The target is a DUF2344 domain-containing protein from a bioreactor metagenome.

Target sequence: MSSEAEWFEVQLSEEMSPEEFLRRANMAMPRGMSVSGAFAAPENFGSLSAKLRAAGYLIDLAFTEAVSKEKLQSTLEEMLSGEIIINKRTKGGIKPVDMRPYILRVSVGQVEGDQAALHVLGKLQADGGLRVDAFIDALLERLDAHAAYEIHRTHMYFAEDGLLPHLPAE

Starting minibinder sequence: VIIVAKLRFDPDEDDDDDDDIIEFDFRLGDPFIRIRYNKKTGQLIVRSRTEDHEYVFMVDYKLDR

Structure prediction before any mutation:
């Protein structure tokens, strides 16, 4: 999995400008990681995790046999028209869970040969959200298909506060 | 002070493809900051600790656990 937008917060014991934070943090990052977009949280900002509402994902699929864009679209339309029940293993046993309420939007991106892209917007809260891998596995089952896939979190969306990305209006 | 920022991870630049977990510490003055990122699930944990406080931020997108 890759990510372009993992928003986080950190408490420092002393004052530091966001620019200096970025400079020093990026000097310490391992290869393949970086930070950007820093700002000092204003008074009454609250908890970043309590503000979290949704995330956007890009899923790259590599099918064992090509699947048409039209079949992907029609299958997704059928899935999204009803409940999407999965069995979740819990401490108390296996429980059915409906994923449909966690799915805000799905669209098919580019389809080329046996390669396809999906764009998924799902609920994401501090204590839970859309299980994107479970959703993709359910789609593959409905398609009667096999694919390797990679999940990329491209966006995190928050409650409106003027400082963080918020969910776009429909 | 509380800083809010955006982390990016690009696996094509990561040399350690056998580990699911990236974890590292760094210091910005007195506190240290620990970042733990699970490359498989996308879970991010950021901890900062000062003399009297510990702050934890976690995002968990509920991959199969």

Every structure and outcome here is a computer prediction, not a laboratory measurement.

## Positions 4 and 15

Does swapping the binder's valine 4 to threonine and aspartate 15 to glutamate improve, impair or maintain binding? It likely maintains predicted binding, so the starting design remains the parent sequence, on which the next mutant is built.

Thr4 keeps valine's backbone hydrogen bond to target Phe39 and its contacts with Trp7 and Leu48, but loses Phe45. The longer Glu15 reaches target Arg31 to form a salt bridge, without a net gain.

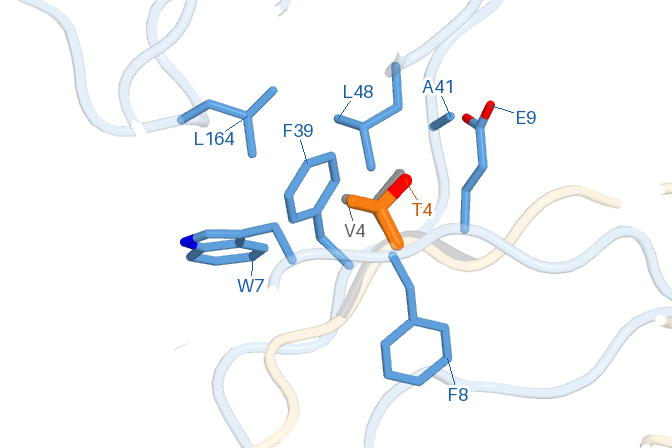
Valine 4 to threonine, with the old side chain gray, the new one orange, and target residues including Trp7, Phe39 and Leu48 blue. Dashes in these pictures mark polar contacts in a single prediction; the text follows the consensus of the predictions, so the two can differ.

## Positions 1 and 24

With valine 1 to methionine and phenylalanine 24 to valine, is binding tightened or loosened? Tightened, by the look of the prediction, and this mutant becomes the parent sequence.

At the tip of the binder's first strand, Met1 keeps its backbone bonds and trades side-chain contact with target Leu12 for Glu14 and Met16. On the second strand, Val24 still meets target Met29 and Pro30, exchanging Met33 for Ala28. Either methionine's reach or valine's compactness could be responsible.

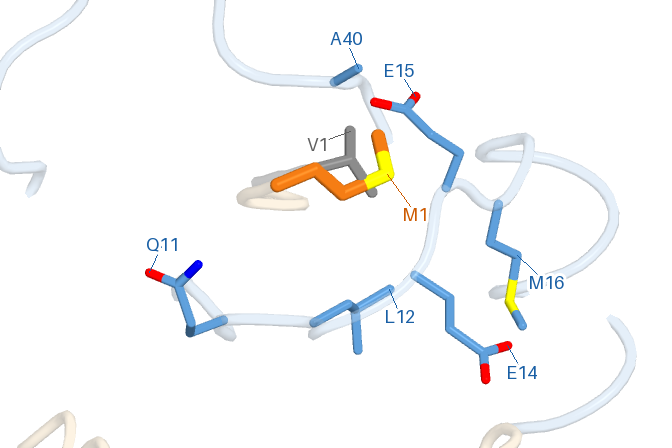
Valine 1 to methionine, beside target Leu12, Glu14, Glu15 and Met16.

## Positions 57 and 64

Would a mutant with phenylalanine 57 to tyrosine and aspartate 64 to glutamate outcompete the parent sequence? Plausibly not; they are predicted to be evenly matched, and neither swap is kept.

Tyr57 lies against target Phe8, Glu9 and Leu48, just as phenylalanine does. Glu64 gains a hydrogen bond with target Asp133, while binder Lys39 loses its backbone bond to target Met1.

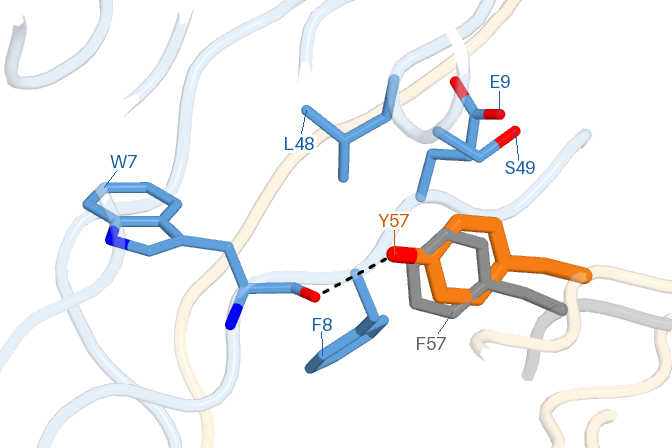
Phenylalanine 57 to tyrosine, near target Phe8, Glu9 and Leu48.

## Positions 40, 46 and 65

Do lysine 40 to glutamate, valine 46 to glycine and arginine 65 to leucine improve, impair or maintain binding? They likely impair predicted binding, so the parent sequence stays.

Leu65 finds a largely hydrophobic target patch around Ile86, Val97, Met99 and Tyr102, and Glu40 gives up only a glancing contact. Gly46, however, loses valine's hold on target Phe8 and Val10. Glycine may leave a cavity and destabilize the strand, though its effect is not isolated.

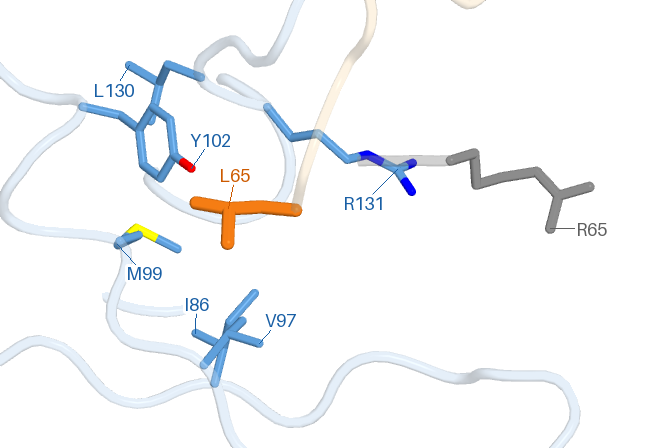
Arginine 65 to leucine, with the old binder overlaid on the new pose, near target Ile86, Val97, Met99 and Tyr102.

## Positions 5 and 15

With alanine 5 to leucine and aspartate 15 to leucine, does binding tighten or loosen? It loosens in the model, and both swaps are dropped.

Leu5 adds target Val10, Phe21 and Val35 to alanine's neighbours, Phe8 and Ala38, while Leu15 makes no lasting contact. Yet binder Leu7 and Ile22 both lose target Met33. Extra bulk in the middle of the strand may disturb the fit nearby.

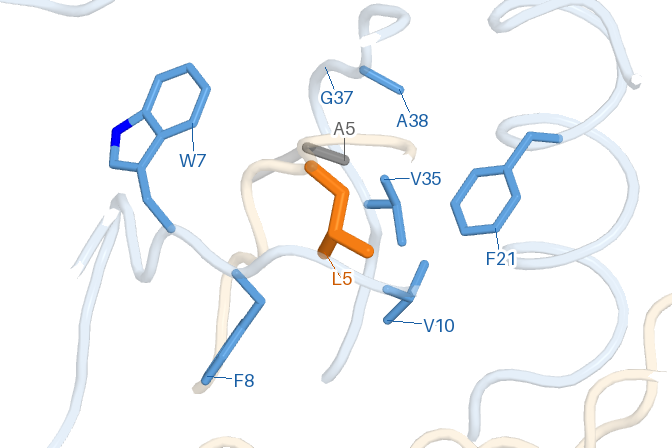
Alanine 5 to leucine, among target Phe8, Val10, Phe21, Val35 and Ala38.

## Positions 3 and 64

Would isoleucine 3 to leucine with aspartate 64 to isoleucine beat the parent sequence to the target? Probably not; the two look level in the prediction, and the parent sequence stands.

Leu3 preserves the contacts with target Leu12, Pro18 and Phe21 and adds Ala40, as befits a similar hydrophobic side chain. Ile64 rests against target Asp133, an unpromising partner for a nonpolar group.

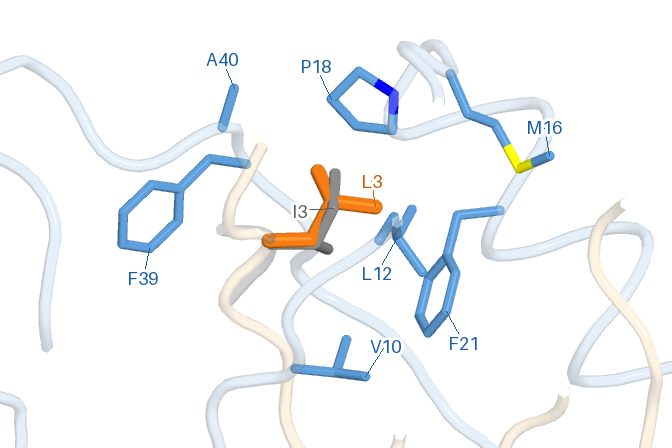
Isoleucine 3 to leucine, beside target Leu12, Pro18, Phe21 and Ala40.

## Positions 31, 57 and 62

What is your estimate for proline 31 to threonine, phenylalanine 57 to tyrosine and lysine 62 to valine: is binding improved, impaired or maintained? Likely improved, says the prediction, and all three enter the parent sequence.

Where proline only grazes the target, Thr31 settles against Leu12 and hydrogen bonds to the backbone and side chain of Ser13. Tyr57 now bonds to target Trp7's backbone, and Val62 just brushes target Ile151. Since Tyr57 brings no gain in the earlier mutant, Thr31 is an attractive explanation, but an unproven one.

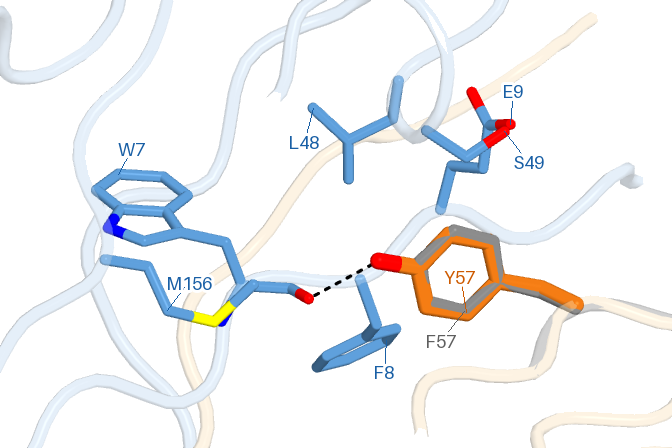
Phenylalanine 57 to tyrosine, beside target Trp7, Phe8, Glu9 and Leu48.

## Positions 6 and 13

Is binding tighter or looser with lysine 6 to asparagine and glutamate 13 to tyrosine? Seemingly neither, as computed, so neither swap carries forward.

Asn6 keeps target Trp7 and the backbone bond to Ser36, exchanging contact with Ala5 for hydrogen bonds to the backbone of Glu4 and Glu6. Tyr13 leans on target Arg31. New hydrogen bonds often just replace bonds to water, which may apply here.

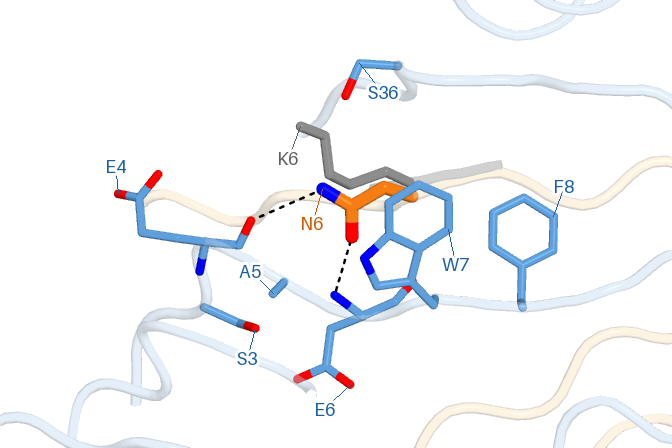
Lysine 6 to asparagine, near target Glu4, Glu6, Trp7 and Ser36.

## Positions 24 and 28

Would a mutant carrying valine 24 to tyrosine and leucine 28 to tyrosine outcompete the parent sequence? No, it is predicted to lose, and it is set aside.

Tyr24 meets the same target residues as valine: Ala28, Met29 and Pro30. Tyr28 keeps target Met16 and Arg24 but loses Phe21. Two large rings may fit poorly against this mostly helical stretch of the target, although the contacts do not settle which matters.

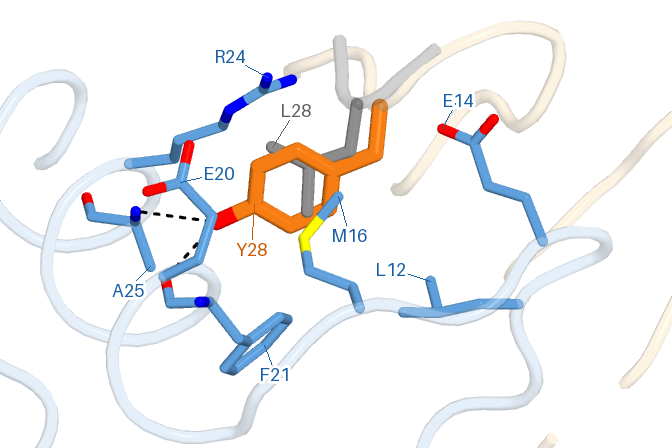
Leucine 28 to tyrosine, near target Met16, Phe21 and Arg24.

## Positions 28 and 61

Does leucine 28 to tyrosine, paired with tyrosine 61 to asparagine, improve, impair or maintain binding? It likely maintains modelled binding, and the parent sequence is unchanged.

Tyr28 again loses target Phe21, while Asn61 trades contact with target Leu124 for a backbone hydrogen bond to Arg131. This points toward Tyr24 as the previous mutant's burden, consistent with the earlier gain when Phe24 is replaced, though Asn61 could be masking a cost.

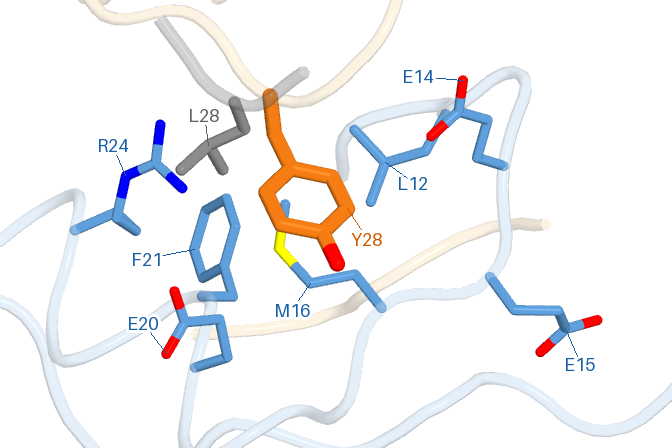
Leucine 28 to tyrosine, beside target Leu12, Met16, Phe21 and Arg24.

## Positions 8 and 61

With arginine 8 to asparagine and tyrosine 61 to phenylalanine, is the grip tightened or loosened? Neither, the prediction suggests, and the swaps are left behind.

Asn8 retains its backbone pairing with target Ser34 and adds hydrogen bonds to Ser34 and Ser36. Phe61 keeps target Leu124 and adds Leu52. As at binder position 6, the backbone pairing may matter more than the side chain.

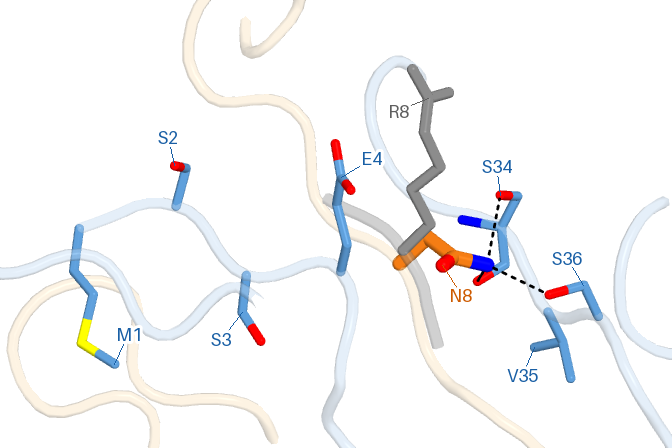
Arginine 8 to asparagine, near target Ser34, Val35 and Ser36.

## Positions 6 and 58

Would lysine 6 to asparagine with methionine 58 to isoleucine win the target from the parent sequence? Plausibly not; their expected binding is about equal, so the parent sequence remains.

Asn6 repeats its bonds to the backbone of target Glu4 and Glu6, and neither residue at binder position 58 steadily touches the target. This strengthens the inference that those extra bonds add little.

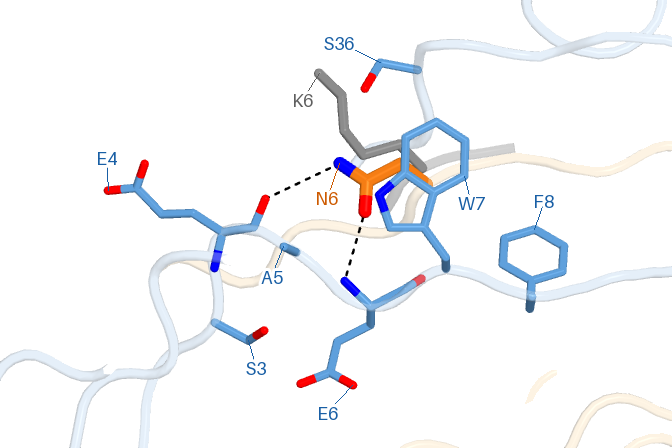
Lysine 6 to asparagine, alongside target Glu4, Ala5, Glu6 and Trp7.

## Positions 3, 35 and 61

Is binding improved, impaired or maintained by isoleucine 3 to methionine, isoleucine 35 to glutamine and tyrosine 61 to aspartate? Likely maintained, by the computation, and none is adopted.

Met3 holds target Pro18 and Phe21, exchanging Ala40 for Leu12 and Phe39. Gln35 makes fuller contact with target Met29, while Asp61 lets go of target Leu124. Binder position 3 appears to accept several hydrophobic shapes, and the ring at 61 looks dispensable.

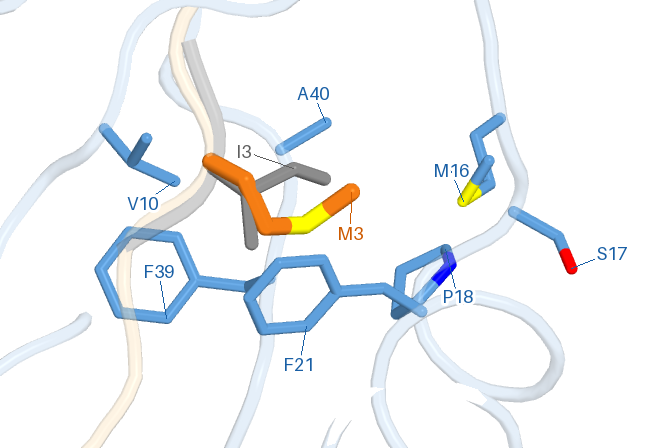
Isoleucine 3 to methionine, among target Val10, Pro18, Phe21 and Phe39.

## Positions 7, 26 and 48

With leucine 7 to lysine, phenylalanine 26 to glutamate and serine 48 to threonine, is binding tightened or loosened? Greatly loosened, by the look of the model, and the mutant is discarded.

Lys7 brings a charge to leucine's place beside target Phe8 and Met33, though it also touches Glu6. Glu26 keeps target Ala28 but loses Ala25, and Thr48 preserves the hydrogen bond to target Gln11's backbone. The probable cost is pulling charged groups out of water and against nonpolar surfaces, but no swap is tested alone.

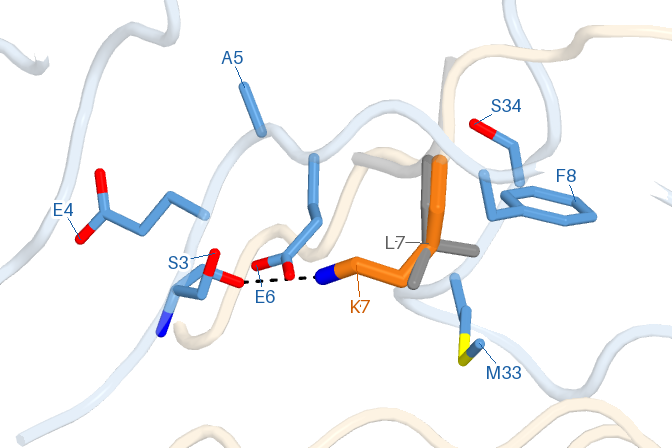
Leucine 7 to lysine, beside target Glu6, Phe8 and Met33.

## Positions 7, 22 and 57

Would a mutant with leucine 7 to asparagine, isoleucine 22 to tyrosine and tyrosine 57 to glutamate outcompete the parent sequence? No, it is expected to lose, and the parent sequence holds.

Asn7 loses target Met33, while Tyr22 retains isoleucine's contacts with target Pro30 and Met33. Glu57 gives up all of tyrosine's interactions with target Trp7, Phe8, Glu9 and Leu48. Poorer hydrophobic cover from binder position 7, 57 or both is a reasonable explanation.

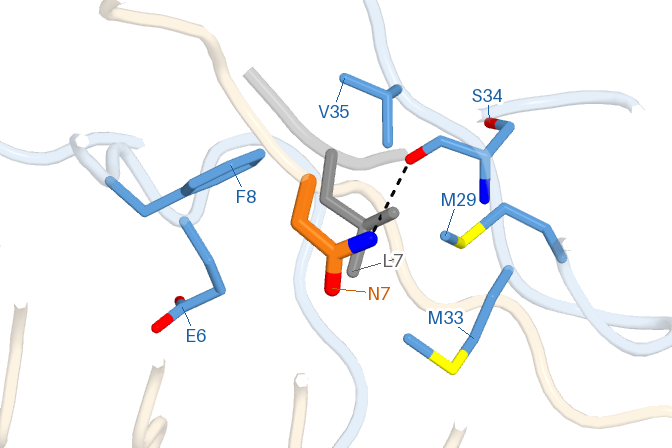
Leucine 7 to asparagine, near target Glu6, Phe8 and Met33.

## Positions 9 and 60

Do phenylalanine 9 to isoleucine and aspartate 60 to proline improve, impair or maintain binding? They likely improve predicted binding by a wide margin, and both join the parent sequence.

Phe9 only skims the target, whereas Ile9 pairs its backbone with target Ser3 and touches Glu6. Pro60 nestles against target Leu124 and Gly128, where aspartate has no stable contact. Isoleucine's preference for strands and proline's stiffening of a loop could each contribute.

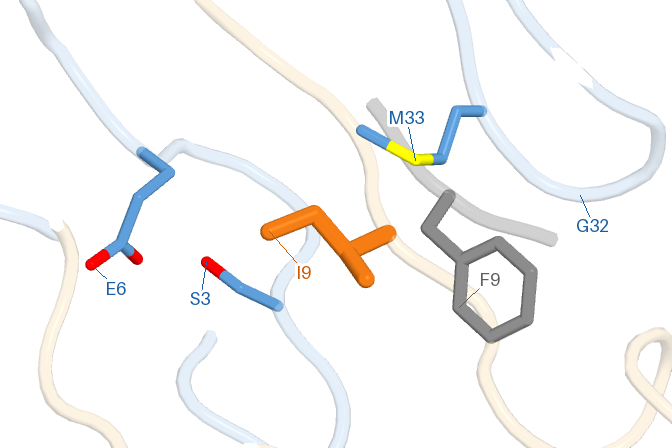
Phenylalanine 9 to isoleucine, near target Ser3, Glu6, Gly32 and Met33.

## Positions 1 and 48

With methionine 1 to tyrosine and serine 48 to histidine, does binding tighten or loosen? It loosens sharply in the prediction, and neither swap is kept.

Tyr1 retains methionine's contacts and adds target Ala40 and a bond to Met16's backbone. His48 abandons target Gln11 for Glu9 and Val10, and binder His53 and Tyr55 lose Gln11 too. The bulkier histidine may disrupt this polar network, though Tyr1 cannot be cleared.

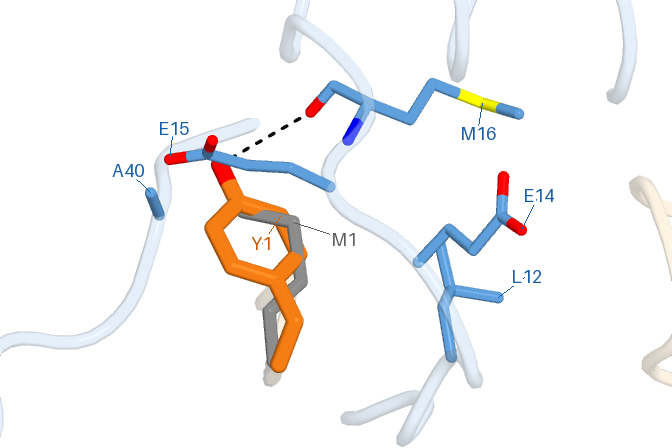
Methionine 1 to tyrosine, beside target Leu12, Glu15, Met16 and Ala40.

## What the target wants

The best design is the mutant that introduces Ile9 and Pro60, inheriting Met1, Val24, Thr31, Tyr57 and Val62. It is predicted to bind far better than the start.

Final sequence: MIIVAKLRIDPDEDDDDDDDIIEVDFRLGDTFIRIRYNKKTGQLIVRSRTEDHEYVYMVPYVLDR

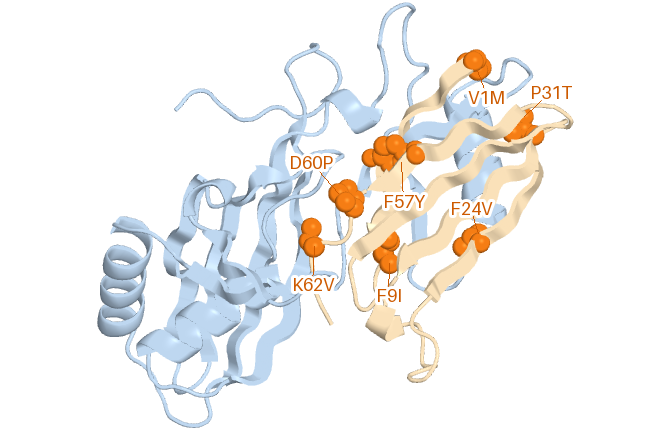
The final complex, with the target pale blue, the binder pale orange and the side chains that differ from the start as orange spheres.

The predictions favor a binder whose residues 1 to 9 form a strand, pairing its backbone with target Ser3 to Leu12 on one side and Ser34 to Ala41 on the other. Along that strand they favor a medium-sized hydrophobic residue at 3, a small one at 5 and leucine at 7, facing the nonpolar surface around target Phe8, Phe21 and Met33. Methionine at binder position 1 and isoleucine at 9 suit the ends.

Elsewhere on the binder, they favor compact valine at 24, nonpolar side chains at 26 and 46, an aromatic ring at 57 and proline at 60. Small hydroxyl side chains at 31 and 48 suit target Ser13 and Gln11. Because the swaps come in groups, each preference is an inference.

Extra polar contacts from binder positions 6, 8, 15 and 64 bring no evident predicted gain, and 61 tolerates varied chemistry. The predictions favor avoiding bulk at 5, 24 and 48, glycine at 46, and charge at 7, 26 and 57, where the binder covers hydrophobic parts of the target.